# An antibody Fv against a DUF3040 domain-containing protein

The binder covers a mostly helical surface of a DUF3040 domain-containing protein: an arginine-rich helix, the acidic loop leading into it, and a more hydrophobic helical stretch near the C-terminus. All structures and changes in binding described here are computed, not measured.

Target: MEVSRVSGTDDDPRAAELRRAVARLRRDLAAHPAELPDRAIADDELAALDAMVRTGAPELHRLRRSLLLIAGALGSVSALGPALTGVRVAIDLFGSVPQGRGRE

Starting design: VH: QVQLVQSGAEVKKPGASVKVSCKAFGYTSISYAIHWVRQAPGQGLEWVGWIFPYDGETNYAQKFQGRVTMTRDTSISTAYMELSRLRSDDTAVYYCARTLESHILFAIWGQGTMVTVSS VL: DIQMTQSPSSVSASVGDRVTIACRASESVGNLLNWYQQRPGKAPQLLIYAASKLQSGVPSRFSGSGSGTDFTLTINSLQPEDFATYYCQQNYKYPLTFGGGTKLEIK

Modelled complex:
Amino acid sequence: MEVSRVSGTDDDPRAAELRRAVARLRRDLAAHPAELPDRAIADDELAALDAMVRTGAPELHRLRRSLLLIAGALGSVSALGPALTGVRVAIDLFGSVPQGRGRE
Amino acid sequence: QVQLVQSGAEVKKPGASVKVSCKAFGYTSISYAIHWVRQAPGQGLEWVGWIFPYDGETNYAQKFQGRVTMTRDTSISTAYMELSRLRSDDTAVYYCARTLESHILFAIWGQGTMVTVSS
Amino acid sequence: DIQMTQSPSSVSASVGDRVTIACRASESVGNLLNWYQQRPGKAPQLLIYAASKLQSGVPSRFSGSGSGTDFTLTINSLQPEDFATYYCQQNYKYPLTFGGGTKLEIK
């Protein structure tokens, strides 16, 4: 039974979607039976994505850099393709930042 | 093709609680949030909150905090929303809805459950 | 909370007409805006996501445009099945909020 909670870093729908996508890919990666030469790179970058989202200050270029590293590490593994696409799509949501121009 | 089927209509007195179920059929995944949205008669749509079936995490609109509890039973692909201390302005159709992908919110909707609160 | 304001609240039109529905957010939501159609007595159905992208199975006579605070749903060449209520909804910031709706009625 889960206790209801209110989270400051979870107040952003984009952050919530990215966190769920990262969690899915981490689960699928952990369940993948074969040894992957770049698994540690993928694990580290997925943890970095998770940390960035939880702190509430993700910068798009940092998110995209992590995606590039994860895609390089896992991109040839067809079983992980759907979960990897989920991360890519979720990161793309941050490319929809509000226009801060025009001040006033 | 995913389908969400909700429990039947409820009539409640003020002060009671109601628990609405939302069962998923077809291809289902615990990796997608289930949202709850309500609609008072003749009115617009109001977001209540979501539950993430994988770990049971929830996020409630402030208006409902303290009165709503969302739970799930992944073994039967079912999410629940319970609303307590009902009052007449809680009369509404309650919908569950699921995202399809991170960027396609509310792509799949249940049929709705009418909850009527009257003395 | 981000308030979503739709106009007009209702519109009468004939089959074959072109209708435009406006939605304004109280602060920028980027392109994180969806449109839904709701027929009487039915659940809403997603039409458009990310301001301008058509959901699978939605006829091409529907289109969405805009970003930031001002958005438009356009229906070209209305069909009988298009007479319904339309809602916009932002998914930029919790709580997720909907516009008040625009009821499209047959003239």
């Amino acid at each position: 039974m889960e206790v209801s909670r209110v989270s400051g870093t979870d107040d952003d729908p984009r952050a919530a979607e990215l966190r769920r996508a990262v969690a899915r890919l981490r689960r699928d990666l952990a369940a993948h039976p074969a040894e992957l030469p770049d698994r540690a790179i993928a694990d580290d970058e997925l943890a970095a994505l998770d940390a960035m989202v939880r702190t509430g200050a993700p910068e798009l270029h940092r998110l995209r850099r992590s995606l590039l590293l994860i895609a390089g590490a896992l991109g040839s593994v067809s079983a992980l393709g759907p979960a990897l696409t989920g991360v890519r799509v979720a990161i793309d949501l941050f490319g929809s930042v509000p226009q801060g121009r025009g001040r006033e | 093709q995913v389908q969400l089927v909700q429990s039947g209509a409820e009539v409640k007195k003020p002060g009671a609680s109601v628990k609405v179920s939302c069962k998923a059929f077809g291809y289902t995944s615990i990796s997608y949030a289930i949202h709850w949205v309500r609609q008072a008669p003749g009115q617009g749509l109001e977001w209540v909150g979501w539950i993430f079936p994988y770990d049971g995490e929830t996020n409630y609109a402030q208006k409902f905090q303290g009165r709503v509890t969302m739970t799930r039973d992944t073994s039967i692909s079912t999410a629940y929303m319970e609303l307590s201390r009902l009052r007449s302005d809680d009369t509404a159709v309650y919908y569950c809805a699921r995202t399809l992908e991170s960027h396609i919110l509310f792509a799949i909707w249940g049929q709705g459950t009418m909850v009527t609160v009257s003395s | 909370d981000i308030q979503m304001t739709q106009s007009p609240s209702s519109v009468s039109a004939s089959v074959g007409d072109r209708v435009t529905i406006a939605c304004r957010a109280s602060e920028s939501v980027g392109n994180l805006l969806n449109w839904y159609q709701q027929r009487p007595g039915k659940a809403p159905q997603l039409l458009i996501y990310a301001a301008s992208k058509l959901q699978s199975g939605v006829p091409s006579r529907f289109s969405g445009s805009g970003s930031g605070t001002d958005f438009t749903l356009t229906i070209n060449s209305l069909q009988p099945e298009d007479f319904a209520t339309y809602y916009c909804q932002q998914n930029y910031k919790y709580p997720l909020t909907f516009g008040g709706g625009t009821k499209l009625e047959i003239k």

Numbering is sequential along each chain and follows no antibody scheme. Each round modifies the template, meaning the best design so far.

## Round 1

Heavy-chain Y32R/light-chain Y94M scores as a large predicted loss. In the template, heavy-chain Tyr32 in CDR-H1 hydrogen-bonds to target Arg24, while light-chain Tyr94 in CDR-L3 lies against target Asp10, Asp11 and Pro13. The variant cannot be placed reliably, and neither substitution can be blamed alone.

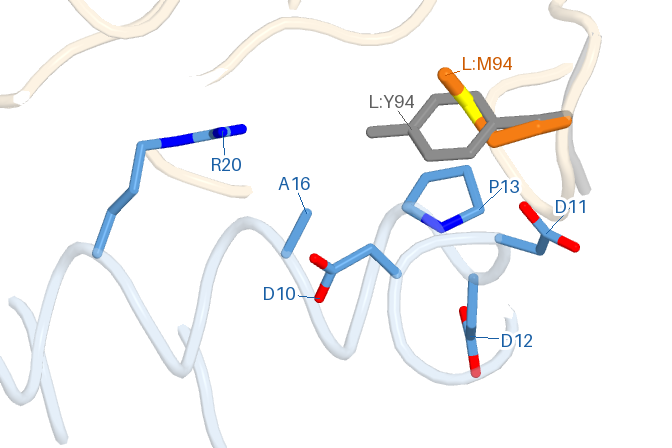
Light-chain Y94M is overlaid on the template's pose near target Asp10, Asp11 and Pro13, with the old side chain gray, the new one orange and target residues blue. Throughout, dashed lines are the polar contacts of just the one model drawn; a bond that most other predictions lack is treated as absent in the text.

## Round 2

Within the binder, heavy-chain Y32E sharply decreases predicted affinity. Glutamate could in principle pair with target Arg24, the tyrosine's hydrogen-bond partner, but no dependable complex emerges. The aromatic ring may matter more here than a complementary charge.

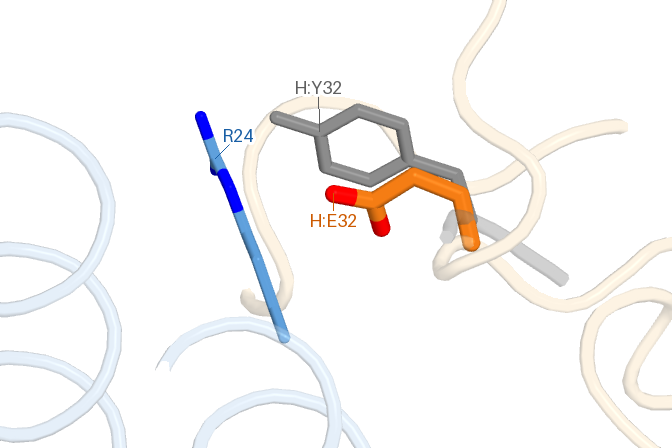
Heavy-chain Y32E is shown beside target Arg24.

## Round 3

In our screen, heavy-chain G56Y is predicted to weaken binding greatly. This CDR-H2 glycine has no consistent target contact, so lost interactions do not explain why the pose becomes uncertain. The loop may need glycine's flexibility or lack room for a ring.

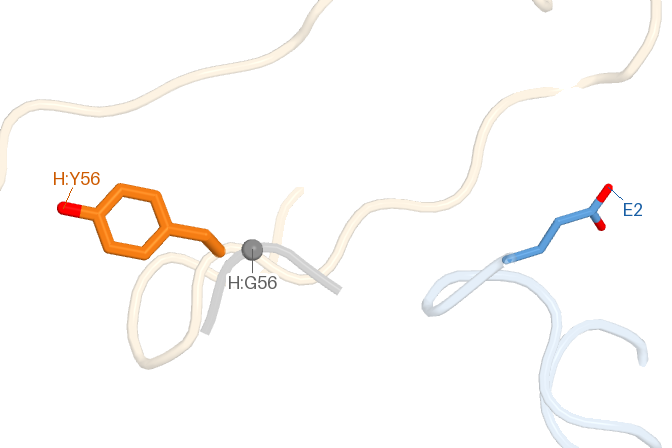
Heavy-chain G56Y is shown with target Glu2.

## Round 4

For light-chain Y94F, the predicted verdict is a large loss. Phenylalanine retains the ring that meets target Asp10, Asp11 and Pro13, yet the binder has no clear placement. Only the hydroxyl is removed, suggesting that it matters beside the acidic loop.

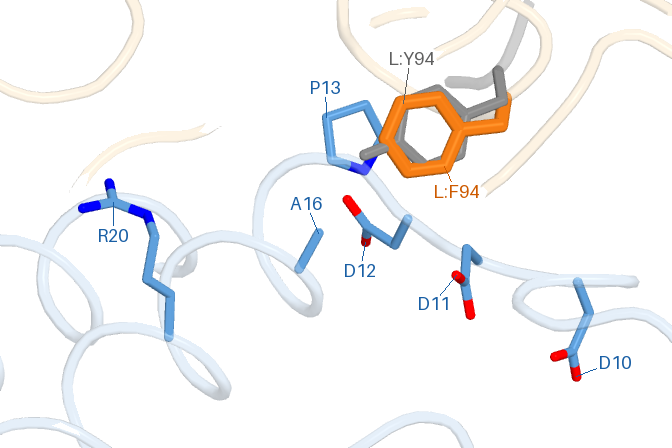
Light-chain Y94F is shown with target Asp10 through Pro13.

## Round 5

The heavy-chain Y54L substitution greatly lowers modelled affinity. This CDR-H2 tyrosine rests against target Arg27, and leucine yields no trustworthy pose. A flat aromatic face probably suits the arginine better than a branched aliphatic group does.

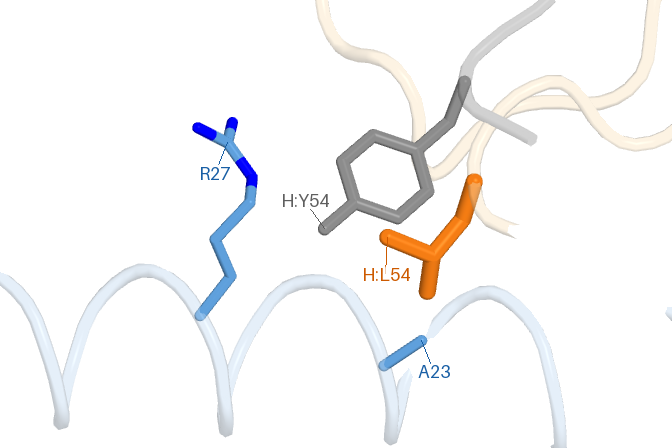
Heavy-chain Y54L appears with target Ala23 and Arg27.

## Round 6

Heavy-chain H103V/light-chain S28I is predicted to leave binding about unchanged. In CDR-H3, valine only grazes target Val89, where histidine packs more closely. In CDR-L1, isoleucine preserves serine's contact with target Pro98.

Heavy-chain Trp50 and Ile104 gain packing against target Arg20 and Glu17 respectively, while heavy-chain Ser31 loses its hydrogen bond to target Arg27. These changes may cancel, and the starting design remains the template.

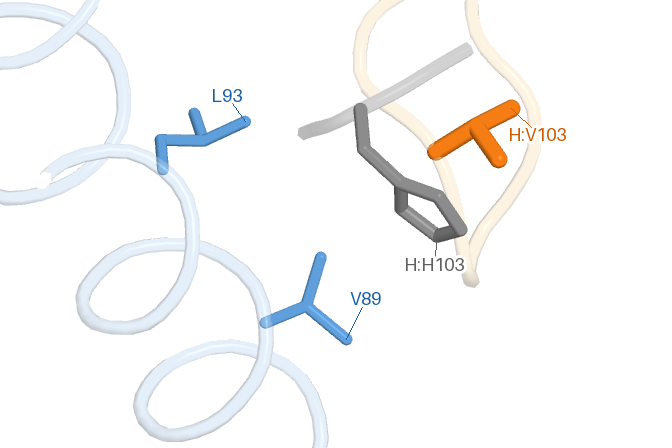
Heavy-chain H103V appears with target Val89 and Leu93.

## Round 7

Light-chain Y94W registers a large computed loss. Tyrosine's fit against target Asp10, Asp11 and Pro13 gives way to an unresolved pose. As with phenylalanine, aromatic character alone appears insufficient.

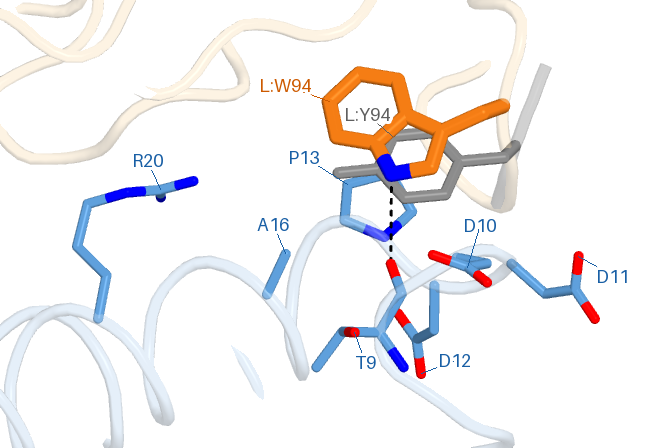
Light-chain Y94W is shown with target Thr9 through Pro13.

## Round 8

The heavy-chain S31D substitution increases predicted affinity. Serine in CDR-H1 contacts target Arg24 and hydrogen-bonds to target Arg27. Aspartate keeps that packing and forms salt bridges with both arginines, so charge complementarity is the likely benefit.

Heavy-chain Trp50 also gains contact with target Arg20, although heavy-chain Tyr32 loses its hydrogen bond to target Arg24. This variant becomes the template.

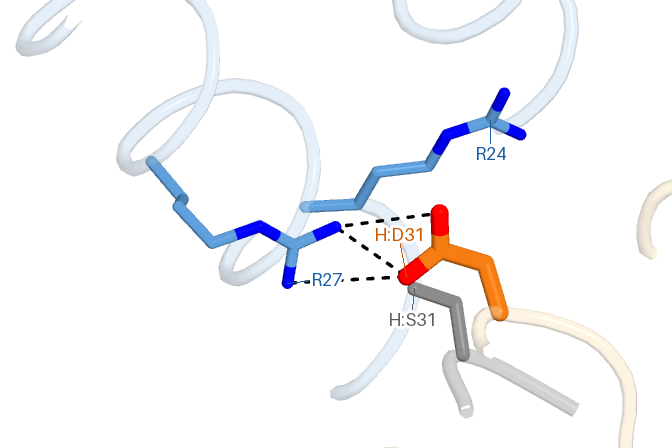
Heavy-chain S31D appears with target Arg24 and Arg27.

## Round 9

In our screen, heavy-chain F52D is predicted to weaken binding. Both side chains at this CDR-H2 position lie against target Arg20, but the pose moves. Heavy-chain Ile30 now meets target Pro82, and heavy-chain Tyr54 gains packing with target Arg24 and a hydrogen bond to Arg27.

Meanwhile, heavy-chain Asp31 loses its salt bridges and its packing against target Arg24. Adding another acid seems to cost the charge pairing already in place.

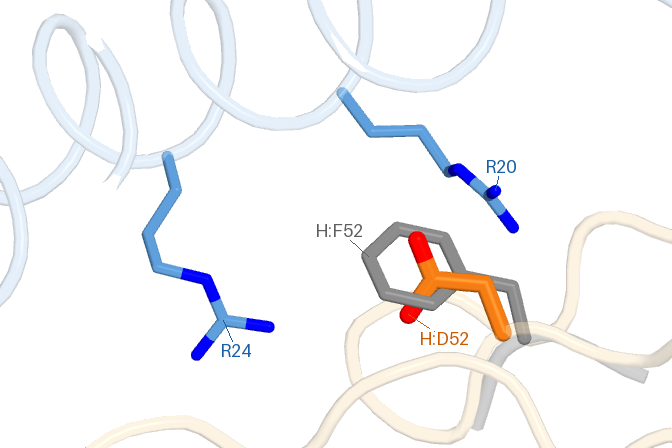
Heavy-chain F52D is shown with target Arg20 and Arg24.

## Round 10

Heavy-chain S102G scores as a predicted gain. In the template, this CDR-H3 serine hydrogen-bonds to the backbone of target Gly86 and contacts Val89 and Ala90. Glycine only skims these residues, along with target Glu17 and Leu93, while heavy-chain Ala33 gains packing against target Arg20.

The thinner local contacts do not explain the gain, though removing the side chain may let the loop settle more comfortably. The substitution is carried forward.

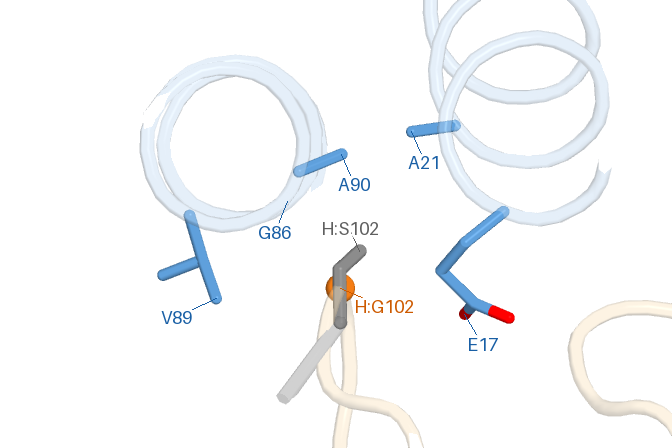
Heavy-chain S102G appears with target Glu17, Gly86, Val89 and Ala90.

## Round 11

Within the binder, light-chain Y94L sharply reduces expected affinity. The template's tyrosine sits against target Asp11 and Pro13, whereas leucine leaves the binding geometry uncertain. A purely hydrophobic side chain seems a poor match for this partly polar site.

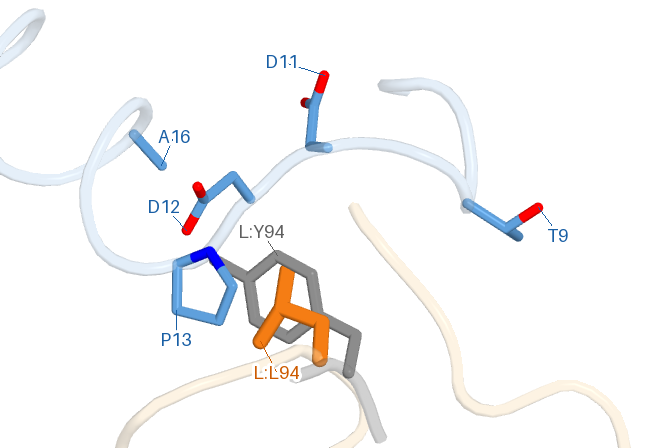
Light-chain Y94L is overlaid on the template's pose near target Asp11 and Pro13.

## Round 12

Light-chain K93V/Y94K is predicted to weaken binding severely. Light-chain Lys93 only brushes target Pro13, while its neighbour Tyr94 packs against target Asp11 and Pro13. No reliable complex results, despite the acids near the new lysine. Losing the tyrosine is the likelier cause, but this pair does not isolate it.

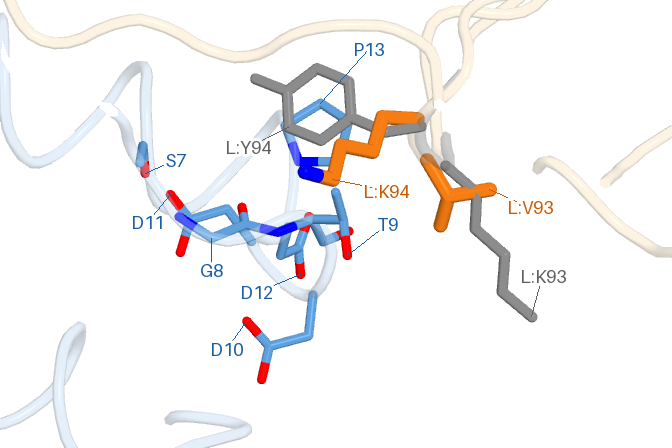
Light-chain K93V/Y94K is overlaid on the template's pose beside target Ser7 through Pro13.

## Round 13

For heavy-chain G102P, the computed verdict is a loss. Proline turns glycine's glancing contacts with target Glu17, Gly86, Val89 and Ala90 into closer packing, and light-chain Tyr94 gains contact with target Asp12. However, heavy-chain Ile104 loses its packing against target Pro13, Arg14 and Glu17. The rigid ring may reshape CDR-H3 at the expense of a more valuable contact.

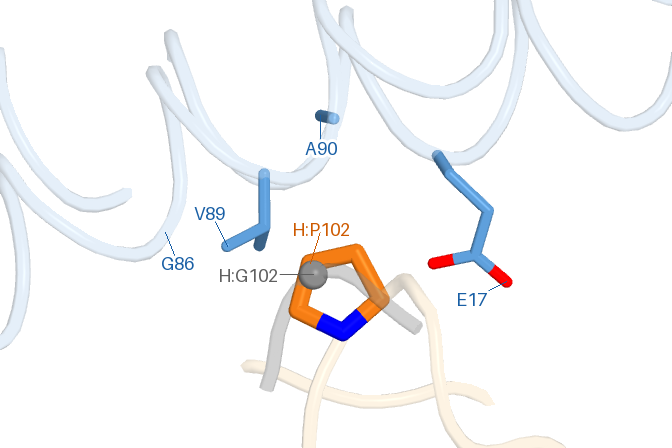
Heavy-chain G102P is shown with target Glu17, Gly86, Val89 and Ala90.

## Round 14

The heavy-chain Y32W/N59R pair decreases modelled affinity. Tryptophan lies against target Arg24, which the template's tyrosine scarcely reaches. In CDR-H2, arginine trades asparagine's faint contact with target Ser7 and Gly8 for packing and a salt bridge with Asp11.

Elsewhere, light-chain Asn31 loses its backbone hydrogen bond to target Ser96. That may outweigh the new contacts, although the effects of the two substitutions cannot be separated.

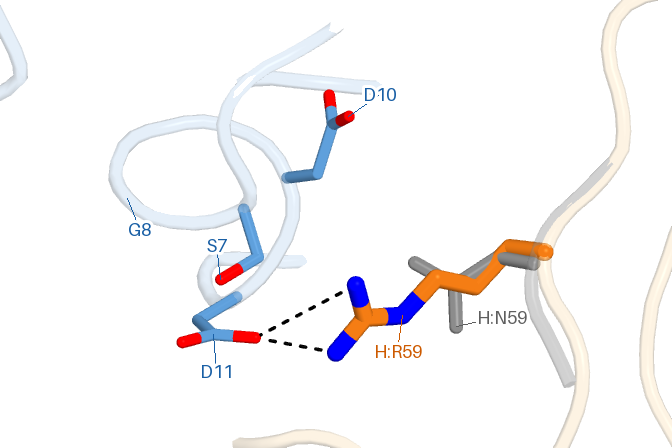
Heavy-chain N59R appears with target Ser7, Gly8, Asp10 and Asp11.

## Round 15

In our screen, heavy-chain F52Y/light-chain Y94L is predicted to weaken binding greatly. The original side chains meet target Arg20 and target Asp11 and Pro13 respectively, but the variant cannot be positioned with confidence. Light-chain Y94L does similar damage alone, so little can be concluded about heavy-chain Tyr52.

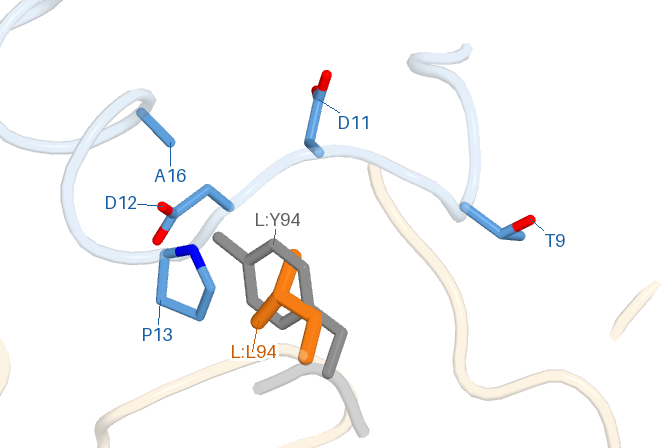
Light-chain Y94L is laid onto the template's pose beside target Asp11, Asp12 and Pro13.

## Round 16

Heavy-chain F52T/light-chain N91V registers a predicted gain. Threonine keeps phenylalanine's contact with target Arg20 and adds a hydrogen bond to it. In CDR-L3, valine stays at the fringe of target Pro13, like the asparagine it replaces. Heavy-chain Asp31 gives up its salt bridge to target Arg24.

A small, neutral hydrogen-bonding group may suit target Arg20 better than the aspartate of round 9, but neither substitution is tested alone. Both enter the template.

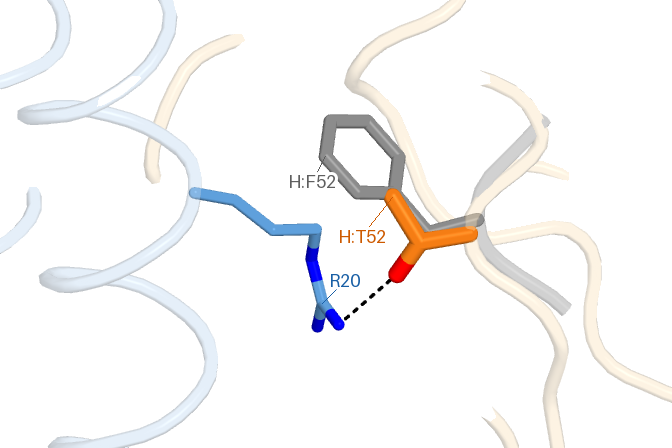
Heavy-chain F52T is shown beside target Arg20.

## Round 17

The heavy-chain I104N substitution greatly decreases computed affinity. This CDR-H3 isoleucine spans both helical stretches, touching target Pro13, Arg14, Glu17 and Leu93. Asparagine is similar in size but polar and gives no dependable pose, suggesting that this position is a hydrophobic anchor.

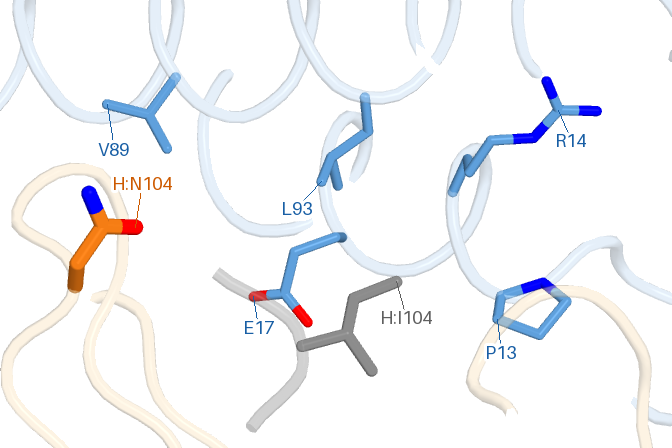
Heavy-chain I104N is overlaid on the template's pose among target Pro13, Arg14, Glu17 and Leu93.

## Round 18

Light-chain N31T is predicted to leave binding essentially unchanged. The hydrogen bond between this CDR-L1 backbone and that of target Ser96 persists. Asparagine's additional hydrogen bond and packing give way to a bond from threonine to the same serine's backbone, apparently an even trade. The template keeps asparagine.

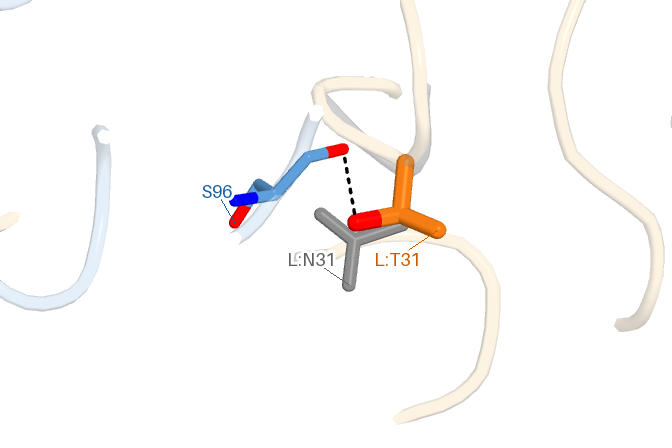
Light-chain N31T appears beside target Ser96.

## The best design

The best design combines heavy-chain S31D/F52T/S102G with light-chain N91V. It is predicted to bind far better than the start, and its interface is modelled with confidence.

Final design: VH: QVQLVQSGAEVKKPGASVKVSCKAFGYTSIDYAIHWVRQAPGQGLEWVGWITPYDGETNYAQKFQGRVTMTRDTSISTAYMELSRLRSDDTAVYYCARTLEGHILFAIWGQGTMVTVSS VL: DIQMTQSPSSVSASVGDRVTIACRASESVGNLLNWYQQRPGKAPQLLIYAASKLQSGVPSRFSGSGSGTDFTLTINSLQPEDFATYYCQQVYKYPLTFGGGTKLEIK

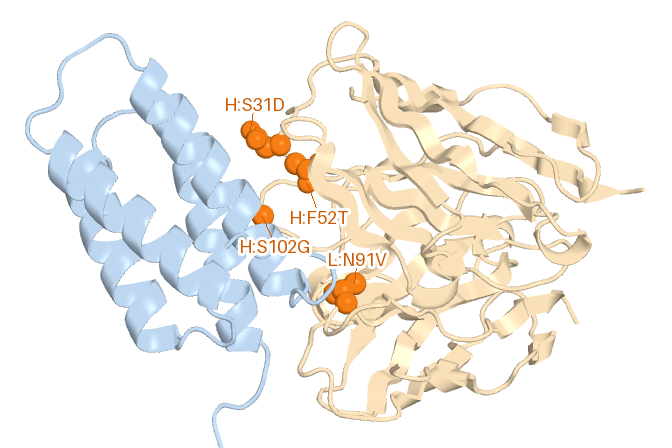
The whole final complex shows the target in pale blue and the binder in pale orange, with side chains that differ from the start as orange spheres.

## What this target wants

Along the arginine-rich helix, the predictions favor aspartate at heavy-chain 31 and tyrosine at heavy-chain 54, both engaging target Arg27. Heavy-chain Thr52, favored together with light-chain Val91, hydrogen-bonds to target Arg20. Heavy-chain Glu57 and Glu101 form salt bridges with target Arg19 and Arg24 respectively, though neither position is varied.

In CDR-H3, the predictions favor glycine at heavy-chain 102 and hydrophobic isoleucine at 104. Beside the acidic loop they call for light-chain Tyr94, for which no tested replacement works. Light-chain Leu32, Tyr92 and Leu96 add packing around target Pro13 and Arg14, and light-chain 31 accepts asparagine or threonine with its backbone bond to target Ser96 intact.

The predictions argue against acids at heavy-chain 32 and 52, leucine at 54, tyrosine at 56, proline at 102 and asparagine at 104. An added charge or closer local packing is best judged by its effect on the whole interface, since either can come at the cost of contacts elsewhere.